The target is an AraC family transcriptional regulator from Bizionia.

Target sequence: MNMLHNIAQGLEHSEQIVLKNLFNSESSNLTAVSLKREVILPKRIASTKTKILVVKGEIDFNMEGQSFRLAMFDTYNVPLEQAYCIQAYNDAVFLVLAEH

Starting minibinder sequence: EEEEEEEEEEEARELFEIIRDIVIELAEFAFEESDDDDEEEDERELRKLERTVVFLVETFLPDDGDDDELKEERVRRFQRILREVFRRRRRRRR

Every structure here is a prediction, and every statement about binding is inferred from those structures, with nothing measured.

Trial 1 puts leucine in place of Phe60, in the binder's second helix, and is predicted to be beneficial. Phenylalanine lies against the target's Leu30 and Leu97, whereas leucine keeps only Leu97, which binder Phe55 now also reaches. A smaller nonpolar side chain may let the helix settle better, although binder Ile22 loses target Leu95. This variant becomes the parent sequence, the best design so far, on which new mutations are made and judged.

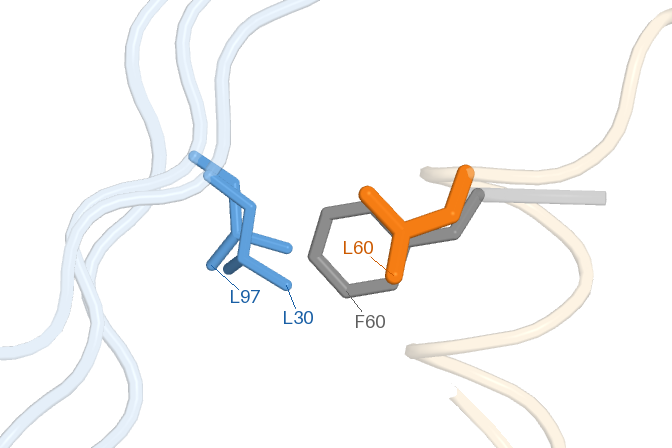
Leucine in place of binder Phe60 beside target Leu30 and Leu97, with the old side chain gray, the new one orange and target residues blue. These views use one predicted model apiece and draw its polar contacts as dashes; a bond that most other predictions lack is treated as absent in the text.

Trial 2 combines valine in place of Ile22, phenylalanine in place of Leu26, leucine in place of Phe29 and glutamate in place of Leu60, a set predicted to be strongly deleterious. The binder shifts: its position 26 leaves target Phe73, position 29 loses its steady contacts, and Glu25 loses a hydrogen bond to the target's Met3 backbone. The new Glu60 also sits near target Glu99, a like charge. Any of these could contribute, and the parent sequence stands.

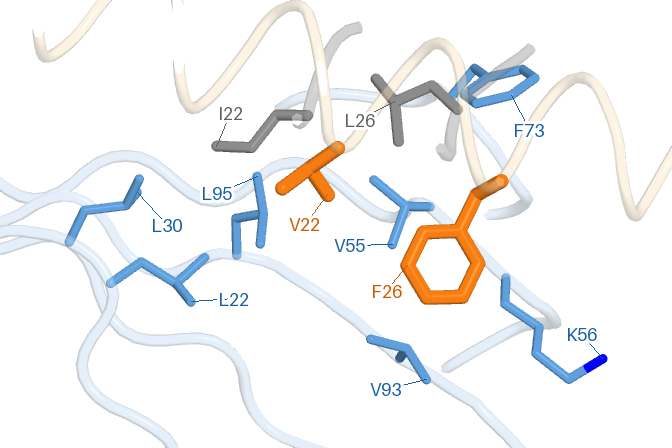
Phenylalanine in place of binder Leu26 and valine in place of Ile22, with target Val55, Lys56, Phe73 and Leu95.

Trial 3 introduces asparagine in place of Glu11, glutamate in place of Asp21, methionine in place of Leu26 and arginine in place of Lys48. Together they are predicted to be beneficial. On the binder's first helix, Asn11 picks up target Phe23, the longer Glu21 reaches target Met1 and Met3, and Met26 retains target Val55 and Phe73. On its second, Arg48 adds a hydrogen bond to the target's Met72 backbone. No one mutation can take the credit, and all four enter the parent sequence.

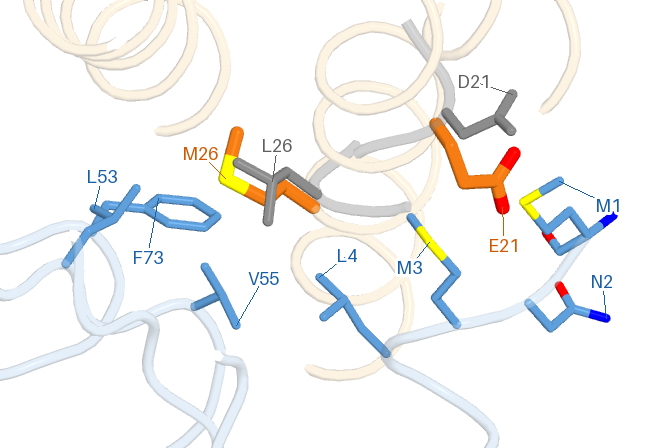
Methionine in place of binder Leu26 and glutamate in place of Asp21, with target Met1, Met3, Val55 and Phe73.

In trial 4, valine in place of Phe55 and glutamate in place of Arg88 are predicted to be neutral. Valine keeps target Thr75 but gives up the ring's contacts with target Lys51, Leu53 and Leu97. Position 88, in the binder's third helix, has no stable partner either way. A new hydrogen bond from binder Thr52 to the target's Phe73 backbone may offset the losses. Neither mutation is kept.

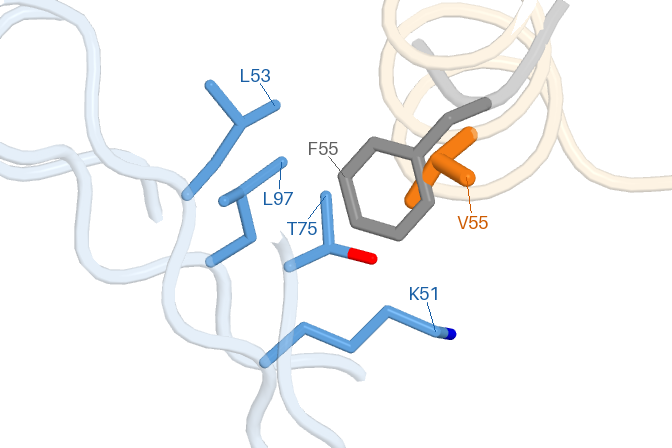
Valine in place of binder Phe55, with target Lys51, Leu53, Thr75 and Leu97.

Trial 5, with isoleucine in place of Glu25 and tyrosine in place of Phe55, is predicted to be deleterious. Binder Glu25 hydrogen-bonds to the backbone of target Met3, Leu4 and His5, at the start of a helix, where exposed amide groups generally suit a carboxylate. Isoleucine's side chain cannot make these bonds and touches only Leu4. That is a plausible cause, but tyrosine also loses packing, retaining just target Thr75. Both are dropped.

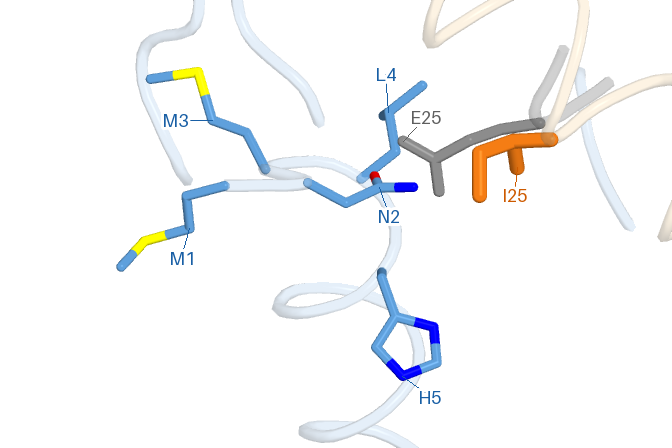
Isoleucine in place of binder Glu25, with target Met1 through His5.

Trial 6 brings valine in place of Met26, histidine in place of Glu28, leucine in place of Ala30 and methionine in place of Arg48. The combination is predicted to be strongly deleterious and is discarded. The binder can no longer be placed reliably, so its new contacts are unknown. In the parent sequence, positions 26, 30 and 48 all meet target Phe73, and reshaping them together may spoil the fit around that ring.

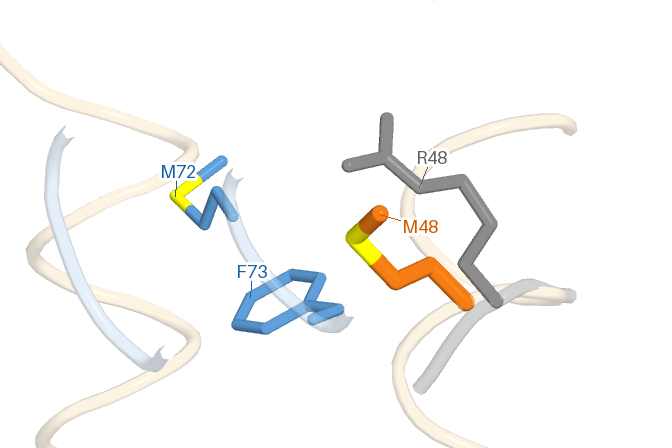
Methionine in place of binder Arg48, overlaid on the parent's pose, with target Met72 and Phe73.

Glutamate in place of Phe55, the sole mutation of trial 7, is predicted to be deleterious. It forms a salt bridge with target Lys51 and a hydrogen bond with target Thr75, but loses the target's Leu53 and Leu97. Polar groups pay a price for shedding water, and the new bonds apparently fail to make up for the lost nonpolar packing. Phenylalanine stays.

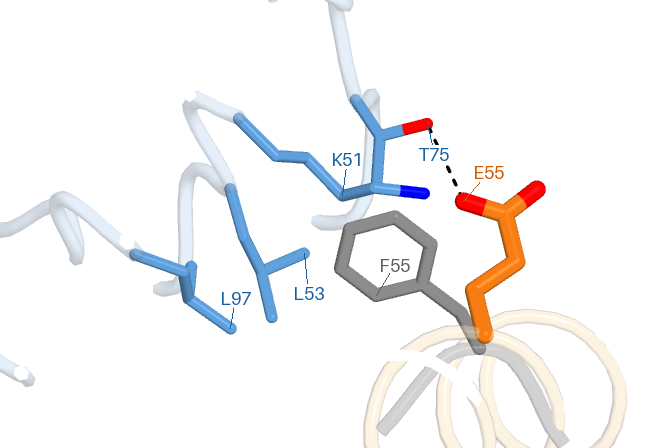
Glutamate in place of binder Phe55, with target Lys51, Leu53, Thr75 and Leu97.

Trial 8 pairs serine in place of Glu45 with leucine in place of Phe55, and the predicted effect is neutral. Binder Glu45 only grazes target Met72, so serine has little to lose. Leucine holds target Lys51 and Thr75, while binder Met26 gains target Leu53. An aromatic ring thus seems dispensable at position 55, though the parent sequence is unchanged.

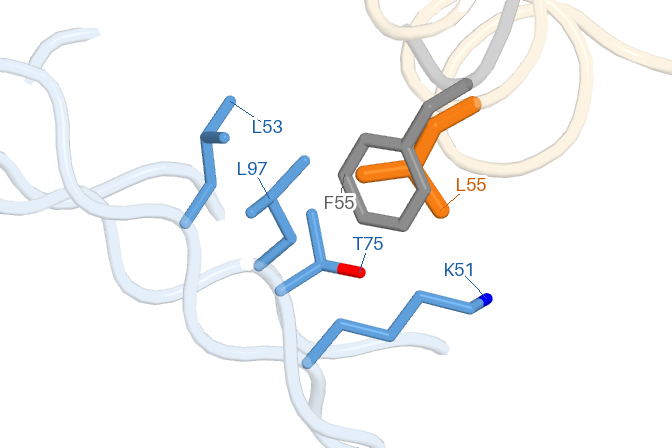
Leucine in place of binder Phe55, with target Lys51, Leu53, Thr75 and Leu97.

For trial 9, lysine in place of Glu33 and leucine in place of Arg48 are predicted to be neutral. Binder position 33 largely withdraws from target Met72. Leucine forfeits arginine's hydrogen bond to that residue's backbone but still rests on target Phe73, suggesting that the bond is not essential. Neither is carried forward.

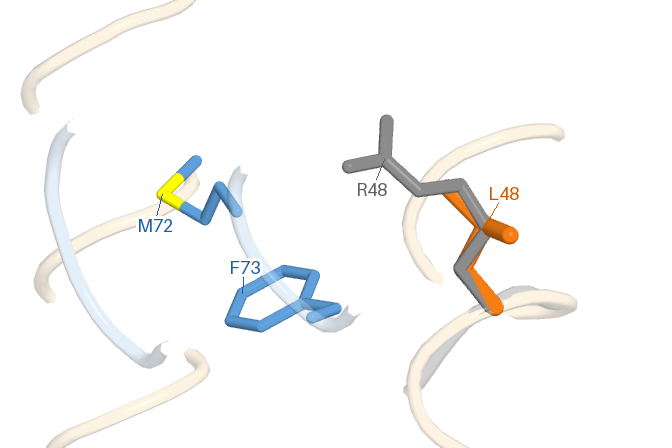
Leucine in place of binder Arg48, with target Met72 and Phe73.

Trial 10 tests glutamine in place of Asn11 and valine in place of Met26, a pair predicted to be deleterious. Both positions keep their partners, yet binder Ala30 loses target Phe73, binder Glu32 its hydrogen bond to target His5, and binder Glu33 its contact with target Met72. Short, beta-branched valine may change how this stretch of helix sits, though its effect is not isolated. The pair is set aside.

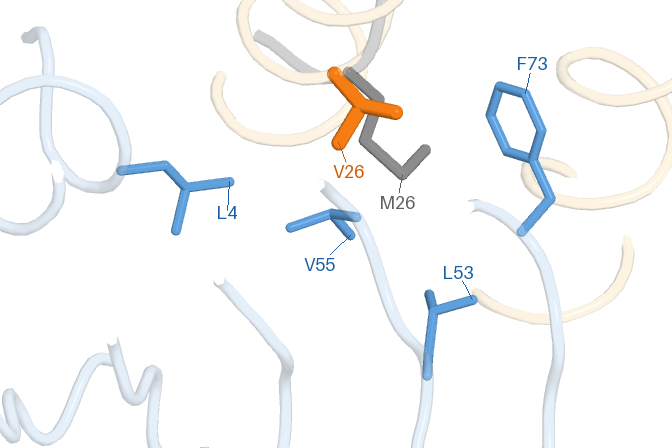
Valine in place of binder Met26, with target Leu4, Leu53, Val55 and Phe73.

Trial 11 has glutamine in place of Glu14, tyrosine in place of Glu28, aspartate in place of Thr52 and histidine in place of Phe55. It is predicted to be strongly deleterious, and no dependable model of the complex emerges. Binder Thr52 and Phe55 both cover target Leu53 in the parent sequence, so charge and polarity may be unwelcome there. The other mutations, facing target Phe23 and His5, could also matter. None is retained.

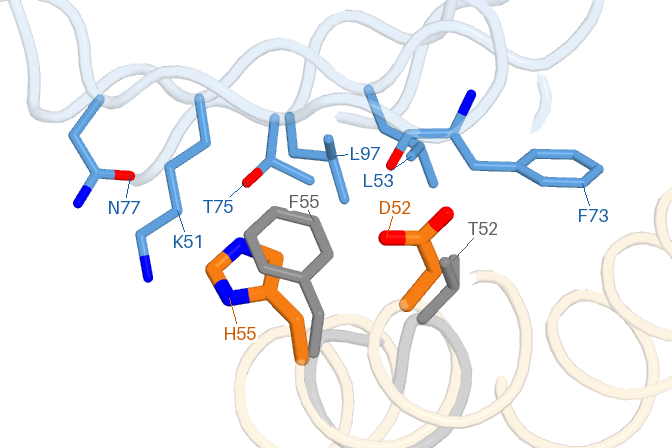
Histidine in place of binder Phe55 and aspartate in place of Thr52, overlaid on the parent's pose, with target Lys51, Leu53, Phe73 and Thr75.

In trial 12, glutamine in place of Glu28, aspartate in place of Ala30, tryptophan in place of Glu32 and threonine in place of Leu49 are together predicted to be strongly deleterious. With the binder's position uncertain, only the old contacts offer clues. Binder Ala30 and Leu49 give target Phe73 nonpolar neighbors, which here turn polar, and tryptophan cannot reproduce binder Glu32's salt bridge to target Lys56. The parent sequence remains.

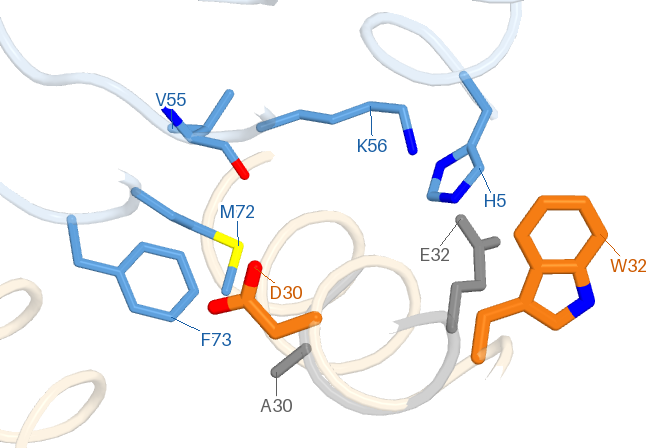
Aspartate in place of binder Ala30 and tryptophan in place of Glu32, overlaid on the parent's pose, with target His5, Lys56 and Phe73.

Trial 13, methionine in place of Glu33, is predicted to be neutral. Either side chain leans on target Met72, so this first-helix position appears not to need a negative charge. Glutamate is kept.

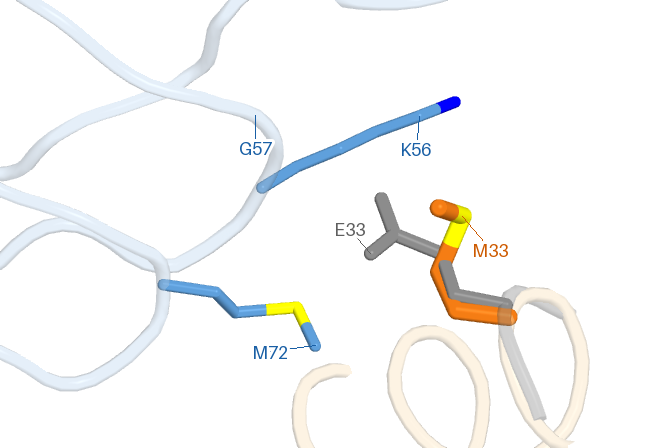
Methionine in place of binder Glu33, with target Lys56, Gly57 and Met72.

Trial 14 uses aspartate in place of Asn11, leucine in place of Phe29, lysine in place of Arg48 and methionine in place of Leu49. The predicted effect is strongly deleterious, and none is adopted. Binder Leu29 keeps target Leu4, His5 and Lys56 but misses Val55, while binder Lys48 lacks the bond to target Met72. Most contacts survive, so they do not readily explain a drop this large.

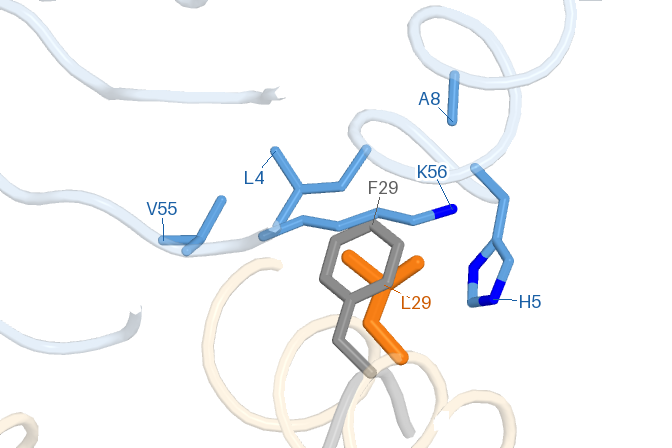
Leucine in place of binder Phe29, with target Leu4, His5, Val55 and Lys56.

Isoleucine in place of Met26 and aspartate in place of Arg48 make up trial 15, which is predicted to be deleterious. Isoleucine keeps target Val55 but loses Phe73, and aspartate makes no hydrogen bond to target Met72. Binder Ala30 and Glu33 lose their contacts as in trial 10, again suggesting that beta-branching fits poorly at position 26, although the charge reversal may contribute. Both mutations are left behind.

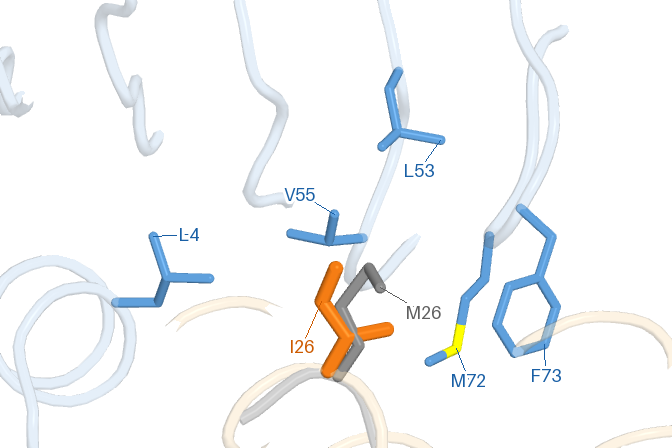
Isoleucine in place of binder Met26, with target Leu53, Val55, Met72 and Phe73.

Trial 16 puts tryptophan in place of Glu21 and methionine in place of each of Ile22, Leu49 and Phe55. This is predicted to be strongly deleterious, leaving no trustworthy arrangement of the chains. The replaced residues touch target sites from Met3 and Leu4 to Phe73 and Leu97, so the cause cannot be localized. The parent sequence is retained.

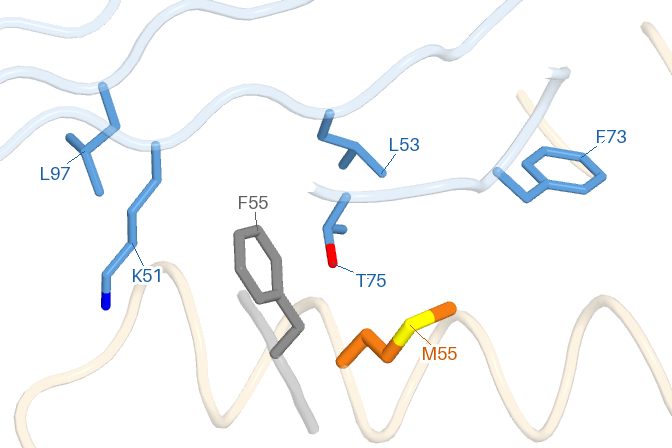
Methionine in place of binder Phe55, overlaid on the parent's pose, with target Lys51, Leu53, Thr75 and Leu97.

In trial 17, valine in place of Ile22 and phenylalanine in place of Leu61 are predicted to be beneficial. Valine only brushes target Leu4 and Leu95, against which isoleucine packs, and position 61, in a binder loop, has no lasting target contact before or after. The gains lie elsewhere: binder Thr59 meets target Glu99, while binder Leu60 reaches target Leu30 and hydrogen-bonds through its backbone to target Ser28. The benefit may therefore be indirect. Both mutations join the parent sequence.

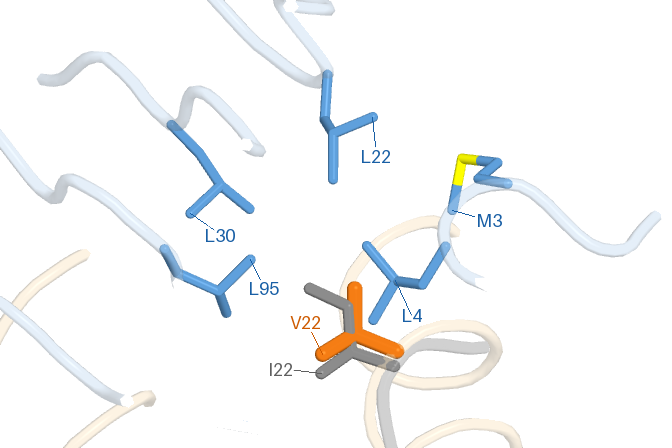
Valine in place of binder Ile22, with target Met3, Leu4, Leu22, Leu30 and Leu95.

Trial 18 puts arginine in place of Glu58 and is predicted to be neutral. Neither side chain engages the target consistently from this second-helix position, which probably explains why reversing the charge matters little. The mutation is not kept.

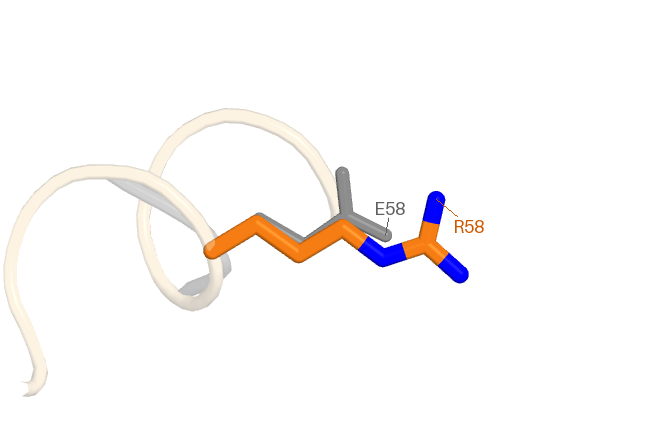
Arginine in place of binder Glu58, with no target residue near enough to draw.

The best design overall comes from trial 17 and is predicted to be far better than the starting binder. It carries Asn11, Glu21, Val22, Met26, Arg48, Leu60 and Phe61.

Final sequence: EEEEEEEEEENARELFEIIREVVIEMAEFAFEESDDDDEEEDERELRRLERTVVFLVETLFPDDGDDDELKEERVRRFQRILREVFRRRRRRRR

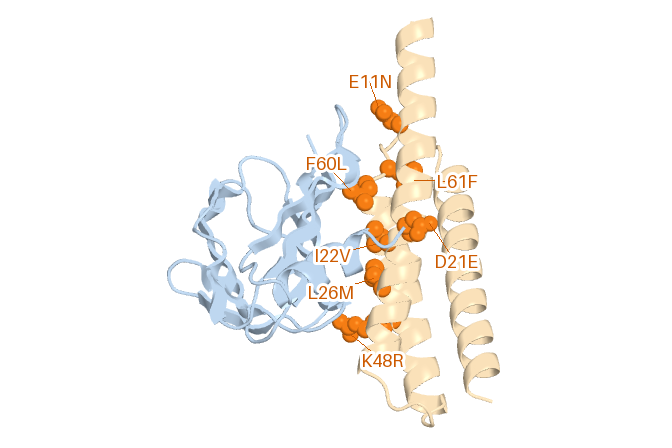
The whole final complex, with the target pale blue, the binder pale orange and side chains that differ from the start as orange spheres.

The predictions favor a binder that lays two helices across the target's nonpolar strand residues, with polar anchors alongside. Binder Met26, Ala30, Arg48 and Leu49 surround target Phe73, with Arg48 also forming a salt bridge to target Asp74 in the final model, though leucine appears tolerable there. Position 26 seems to suit a flexible nonpolar chain without beta-branching. Binder Thr52, Phe55 and Leu56 cover target Leu53, and position 55 accepts phenylalanine, leucine or valine. Binder Glu14, Leu15 and Ile18 meet target Phe23, while at binder position 60, beside target Leu30 and Leu97, leucine is favored over phenylalanine.

Near the target's N-terminal helix, the favored designs keep binder Glu25 for backbone hydrogen bonds, Phe29 for packing, and Glu32 for bonds to target His5 and Lys56. Binder positions 33, 45, 58 and 88 look permissive. The predictions argue directly against glutamate at position 55. More tentatively, because the mutations come in groups, they disfavor removing Glu25's carboxylate, shrinking Phe29, putting valine, isoleucine or phenylalanine at position 26, and adding acidic side chains beside target Leu53, Phe73 or Glu99.